# Redesigning a nanobody against a Pseudomonas diphosphokinase

The target was 2-amino-4-hydroxy-6-hydroxymethyldihydropteridine diphosphokinase from Pseudomonas.

Target sequence: MLASTNSRDAYMSDPRPAVEVFLGVGSNTQRQRHLRIAICDLQHILRDIRCSPVYESAAIGIEAPAFHNLVVRGTTCLQLPKLSRALKELELKHGRNRESPAVVTLDVDILIYGEREGCIDGRVLPCDELITRAYVLKPMSQLVPEKLHPLTGLSYASLWAEFELKD

Starting nanobody, numbered sequentially along the chain: EVQLVESGGGLVQAGGSLRLSCAASGSISGVKDMGWYRQAPGKQRVVVASISSDGSTDYSNSVKGRFTISRDNAKNTVYLQMNSLKPEDTAVYYCWLRLGSNLFYWGQGTQVTVSS

Structure prediction before any mutation:
């Protein structure tokens, strides 16, 4: 009968159970350095980290250096607001190019936080980029090809195959 | 596709105030940083202010304490409240935004002229 834990069961155990998260990570300046340092630091924020391959992707809408992008999967006991703050602090550690906003030292975006859906702190979850942007969907499809996207019901491998055909 | 529409520029006397707005059309998902650049005649385009999706702000030293950037995430709109304007603030002001990690958009600019 234990079809799953419910909110009451979670409340009676450790009040902060681990949550699976997926992060989009990107940089278009000193890309290998910034990403290597970011992944290293993410190991102190998340447990059980797995990374997709790194992909090169063009900046879109402006002439800017090309990005390296990847997806990072891990687990966390942090609530979403605390995770967001930790990731913001990580981005700040990598600095900011005050002379050009087109140069992105590090961008870390929460794509999926457990089963959370909707607009939370100005963030829509699951992130629309999972199905609309190659620089997210391609790494995602390599990392978890069989995982199902909750709104479409399709695996990320199937979503990527469909995305490629439309290109 | 996102389009940026700027408004609020104009002519104002030194010491006065203006409020610039820039509305982004299209999908609201994934808007990261928004901000303002300005370009004075014969000068390079320079950063004025930026605001991240979580509300964190950053200002150039020349405008700190006089300008305030804000955003309305529900309307995908960024604002620049410009107080205590000086002739040196005369420029074309451009809004910009970043959508997701890799997408950038720029407005066409709005003229601000501050007379002495």

All structures and changes in binding described here were predicted, not measured.

Step 1. When it came to p.Ser56Asp, p.Arg98Ile and p.Leu103Ile, predicted binding got worse than the starting design's. In the binder's CDR3 loop, Arg98 had formed a salt bridge with target Asp107, and Leu103 had rested against target Ile60 and Arg133. Ser56, in CDR2, had no stable partner. The variant could not be placed reliably, so losing the charge pair was only a plausible cause.

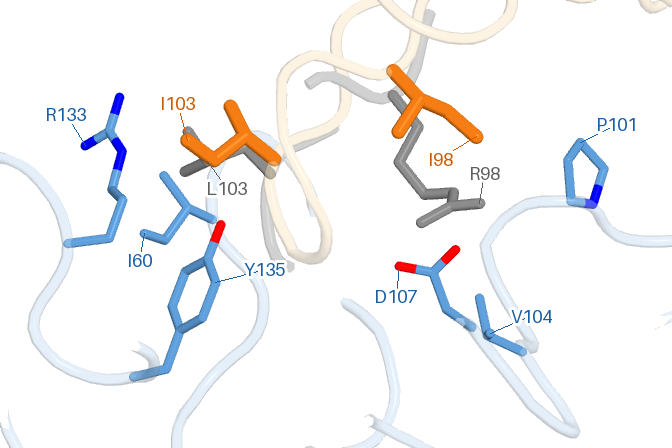
Substitutions p.Leu103Ile and p.Arg98Ile, with old side chains gray, new ones orange, and target residues including Ile60, Asp107 and Arg133 blue. These views use one predicted model apiece and draw its polar contacts as dashes; some don't hold up in repeat predictions, and the text doesn't count them.

Step 2. Here's what p.Ser101Thr did to this binder: it raised predicted affinity. The CDR3 serine had touched target Tyr135, whereas threonine nestled against target Gly26, Phe67 and Asp107 and hydrogen-bonded to that aspartate. Its extra methyl group probably improved the fit while leaving a hydroxyl available for bonding. This became the running best.

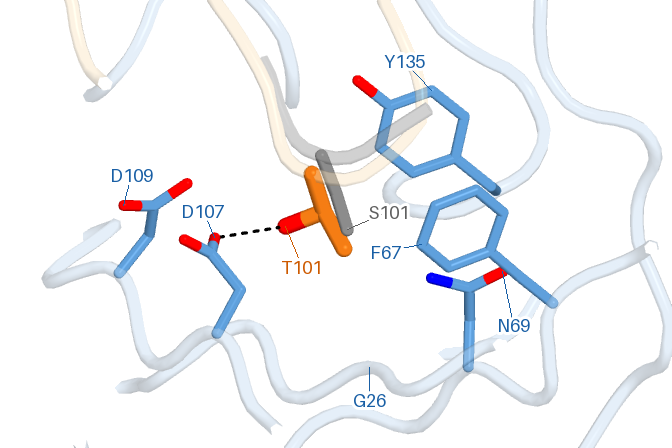
The p.Ser101Thr site among target Gly26, Phe67, Asp107 and Tyr135.

Step 3. Relative to the running best, a variant with p.Thr101Asn, p.Asn102Arg and p.Phe104Lys was predicted to bind far worse. Binder Asn102 and Phe104 had both made backbone hydrogen bonds with target Ile60, and the phenyl ring had lain against target Ile62 and Ala102. No dependable arrangement emerged, but long, charged side chains may have disrupted this closely fitted stretch of CDR3.

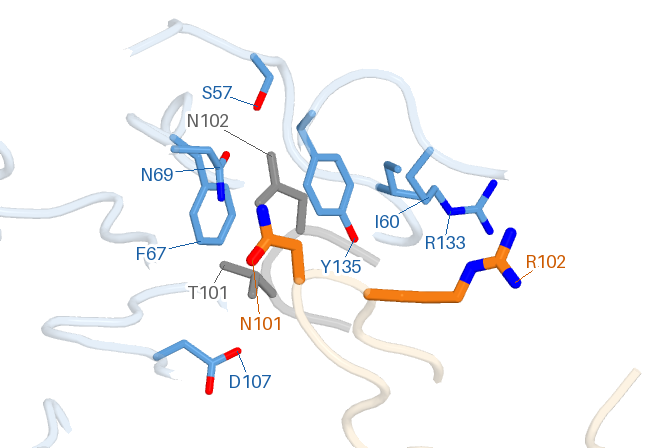
Substitutions p.Thr101Asn and p.Asn102Arg near target Ile60, Phe67, Asn69 and Asp107.

Step 4. With p.Ser52Thr, the modelled binder gripped the target about the same. Threonine turned a glancing CDR2 contact with target Arg96 into firmer packing, apparently to little benefit, so serine stayed.

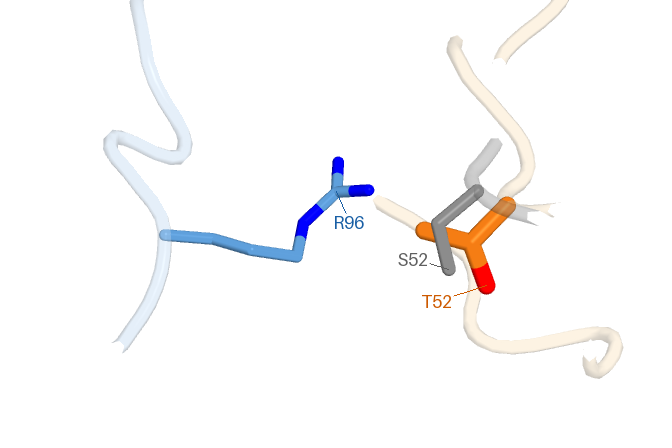
The p.Ser52Thr site beside target Arg96.

Step 5. Given p.Gly30Ala, p.Asp58Leu and p.Asn102Gly, the variant was expected to fall far short of the running best in binding. Alanine in CDR1 lost a backbone hydrogen bond to target Gly122, and leucine in CDR2 gave up salt bridges to target Arg96 and Arg98. Glycine kept the backbone bond to target Ile60 but lost asparagine's contacts with target Ala58, Phe67, Asn69 and Tyr135. Any of these losses could have contributed.

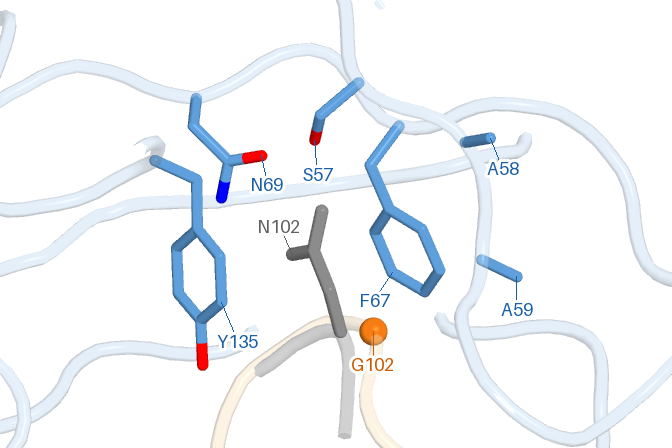
The p.Asn102Gly site with target Ala58, Phe67, Asn69 and Tyr135.

Step 6. Together, p.Ser29Arg, p.Ser52Thr and p.Leu103Ile left the nanobody about equally good in predicted binding. The CDR1 arginine gained a salt bridge to target Asp128, the threonine only grazed target Lys88, and isoleucine preserved the packing against target Ile60 and Arg133. An added charge pair did not guarantee progress, and none of these substitutions was kept.

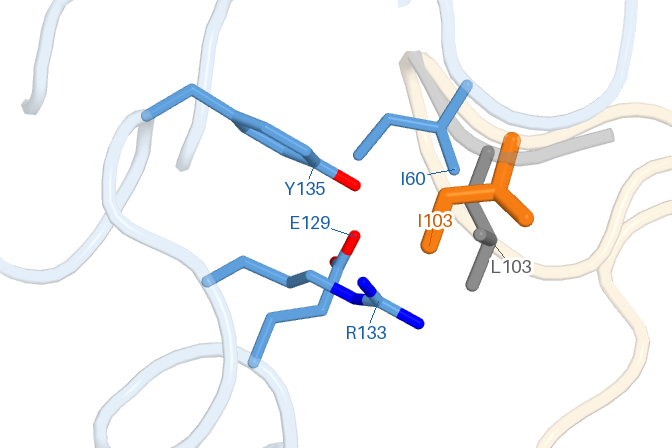
The p.Leu103Ile site against target Ile60, Arg133 and Tyr135.

Step 7. When it came to p.Ser29Asp, p.Ser50Thr and p.Asn102Arg, computed binding got worse. Binder position 29 still touched target Val124, but position 50 in CDR2 lost its hydrogen bond to target Arg96. The arginine kept bonds to target Ile60 and Asn69 and reached Ser57, yet lost those to Ala58 and Tyr135. It may have been too long to reproduce asparagine's fit.

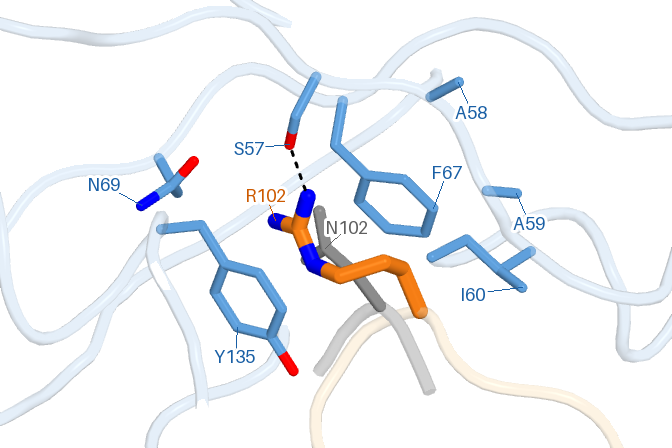
The p.Asn102Arg site among target Ser57, Ala58, Asn69 and Tyr135.

Step 8. Here's what p.Gly30Ser, p.Leu99Lys and p.Phe104Tyr did: they raised predicted affinity. Where the CDR3 leucine had no lasting contact, lysine formed salt bridges with target Asp128 and Glu129. Tyrosine preserved the ring's packing and added a hydrogen bond to the backbone of target Pro101. These gains probably outweighed the bond to target Gly122 lost at binder position 30. All three substitutions entered the running best.

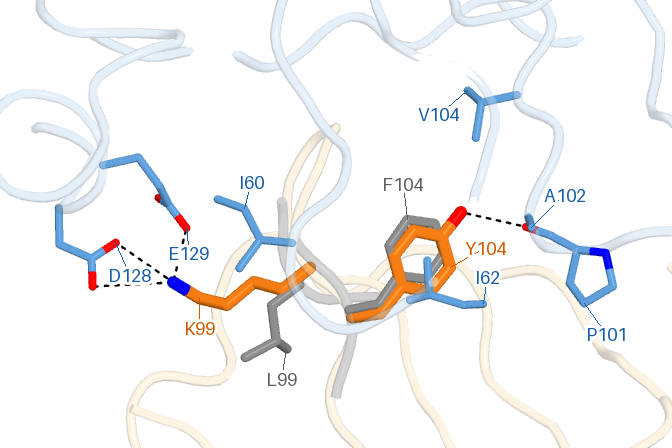
Substitutions p.Phe104Tyr and p.Leu99Lys with target Ile62, Pro101, Asp128 and Glu129.

Step 9. Relative to the running best, the p.Asp33Ile variant was predicted to bind about the same. Target Arg96 lost both its salt bridge with this CDR1 aspartate and its hydrogen bond with binder Ser50. New packing by binder Tyr104 may have compensated, or those bonds may have mattered little. Aspartate was retained.

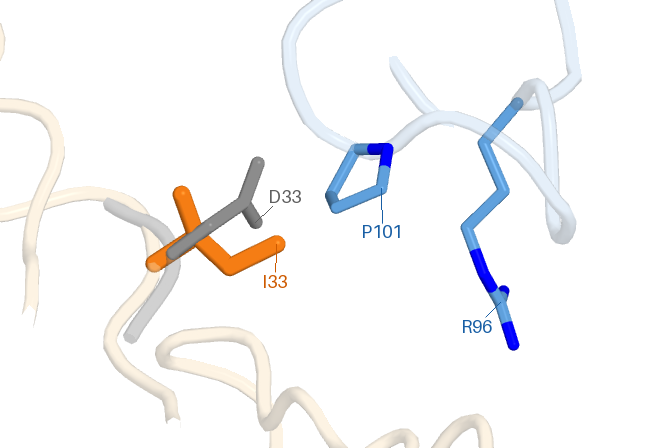
The p.Asp33Ile site near target Arg96 and Pro101.

Step 10. With p.Ser56Asp, p.Lys99Tyr and p.Thr101His, the modelled binder gripped the target worse. The aspartate made only fleeting contacts, and tyrosine traded lysine's salt bridges for a hydrogen bond to target Asp128. Histidine bonded to target Asn69 and Asp109, while binder Asn102 lost its own bond to Asn69. Lost charge and crowding were both plausible causes.

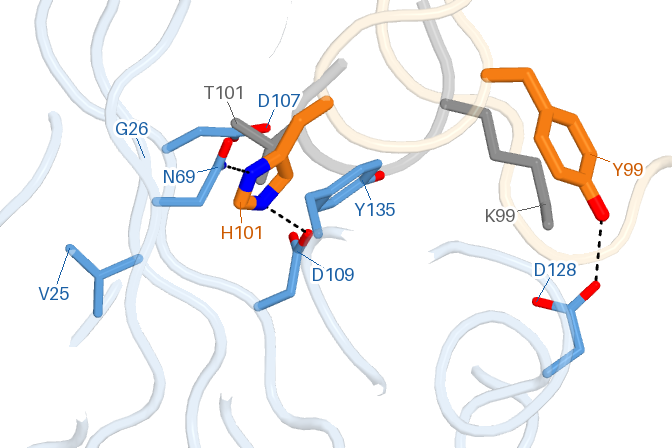
Substitutions p.Thr101His and p.Lys99Tyr near target Asn69, Asp109 and Asp128.

Step 11. Given p.Val31Ala, p.Asp33Ile and p.Gly100Ser, the variant was expected to roughly equal the running best in binding. Position 31 in CDR1 had no stable partner either way. The new CDR3 serine hydrogen-bonded to target Glu129 and Tyr135, perhaps offsetting the lost salt bridge to target Arg96. The set was not adopted.

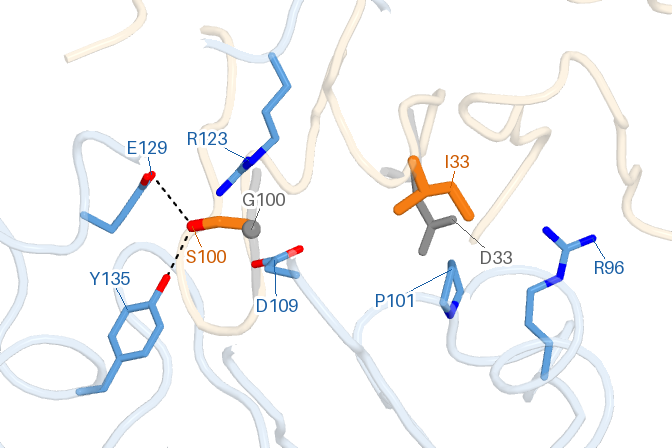
Substitutions p.Gly100Ser and p.Asp33Ile with target Arg96, Glu129 and Tyr135.

Step 12. Together, p.Ser56Trp, p.Trp96Ala and p.Lys99Tyr left the nanobody a much weaker predicted binder. The new tryptophan leaned on target Arg96 and Arg98, but binder Ser50 and Asp58 lost their bonds to that Arg96. In CDR3, alanine no longer reached target Pro101, and tyrosine found no partner. Extra bulk in CDR2 apparently could not replace those contacts.

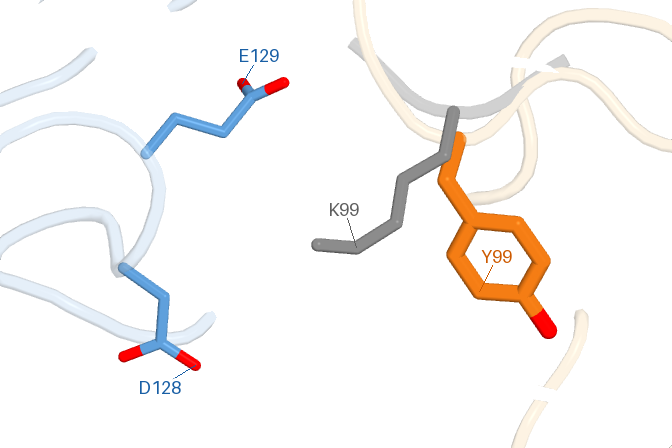
The p.Lys99Tyr site beside target Asp128 and Glu129.

Step 13. When it came to p.Asp58Glu, p.Gly100Tyr and p.Asn102Trp, predicted binding got far worse. Glutamate kept the salt bridge to target Arg98 but not Arg96, and tyrosine pressed against target Asp109. Tryptophan still touched target Phe67 and Tyr135 but made none of asparagine's hydrogen bonds, suggesting that packing alone was insufficient there.

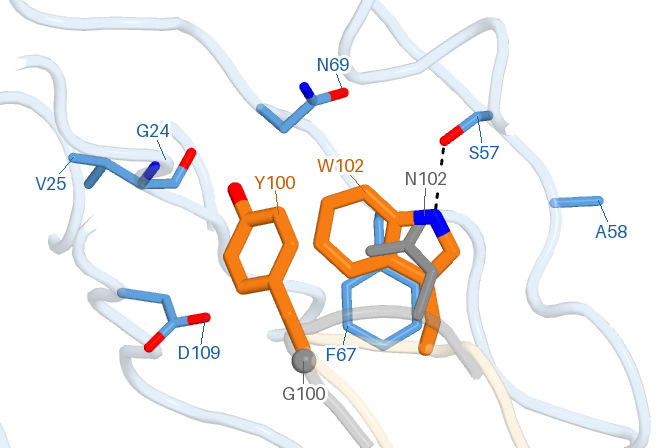
Substitutions p.Asn102Trp and p.Gly100Tyr among target Phe67, Asn69 and Asp109.

Step 14. Here's what p.Ser27Ile, p.Ser53Gly and p.Leu103Lys did: they raised computed affinity. The contacts did not readily explain why. Position 27 in CDR1 still only brushed target Asp128, the CDR2 glycine lost a hydrogen bond to target Lys88, and lysine placed its charge near the similarly positive target Arg133. Binder Thr101 did gain a hydrogen bond to target Asp109. All three were carried forward.

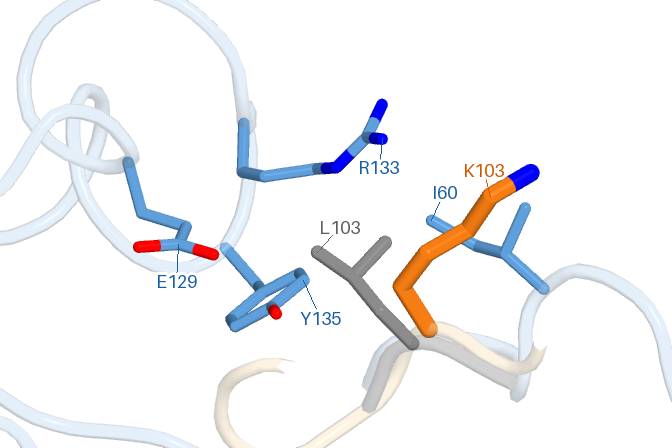
The p.Leu103Lys site near target Ile60, Glu129 and Arg133.

Step 15. Relative to the running best, a variant with p.Ser56Tyr, p.Arg98Phe and p.Tyr104Asp was predicted to bind far worse. Binder Ser56 had made little contact, but the other substitutions removed the charge paired with target Asp107 and the ring lying against target Gly61 and Ile62. Without a trustworthy model of the complex, these remained suspected causes.

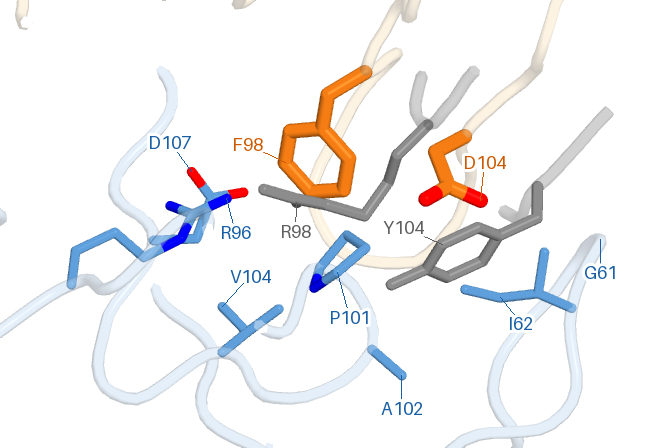
Substitutions p.Tyr104Asp and p.Arg98Phe with target Ile62, Pro101 and Asp107.

The best design overall came from step 14 and was predicted to bind far better than the start. It carried p.Ser27Ile, p.Gly30Ser, p.Ser53Gly, p.Leu99Lys, p.Ser101Thr, p.Leu103Lys and p.Phe104Tyr.

Final sequence: EVQLVESGGGLVQAGGSLRLSCAASGIISSVKDMGWYRQAPGKQRVVVASISGDGSTDYSNSVKGRFTISRDNAKNTVYLQMNSLKPEDTAVYYCWLRKGTNKYYWGQGTQVTVSS

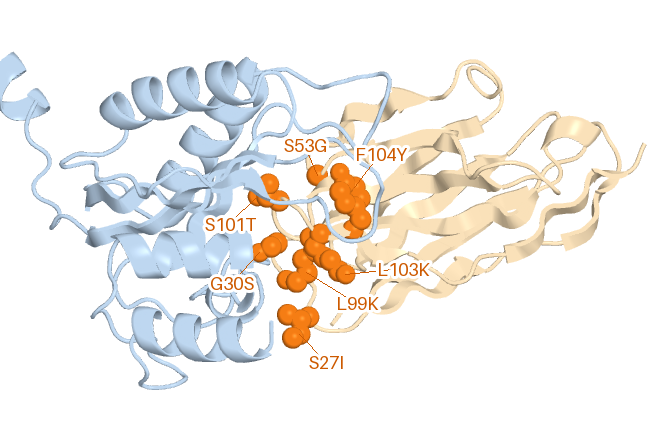
The final complex, with the target pale blue, the binder pale orange and side chains that differ from the start as orange spheres.

Against this target, the predictions favored an interface built around CDR3. They preferred a compact threonine at binder position 101, the only substitution shown to help on its own, and asparagine at 102 for hydrogen bonds to target Ala58, Ile60, Asn69 and Tyr135. They also favored aromatic rings at binder positions 96 and 104, against target Pro101 and Ile62 respectively. Matched charges surrounded this core: binder Lys32 and Arg98 met target Asp107, binder Lys99 met target Asp128 and Glu129, and binder Asp58 met target Arg96 and Arg98.

The predictions argued against replacing binder Asn102 or Asp58, enlarging Thr101, removing those rings, or neutralizing binder positions 98 and 99, although each warning came from substitutions made in groups. Extra contacts at binder positions 29, 52 and 56 brought no evident gain.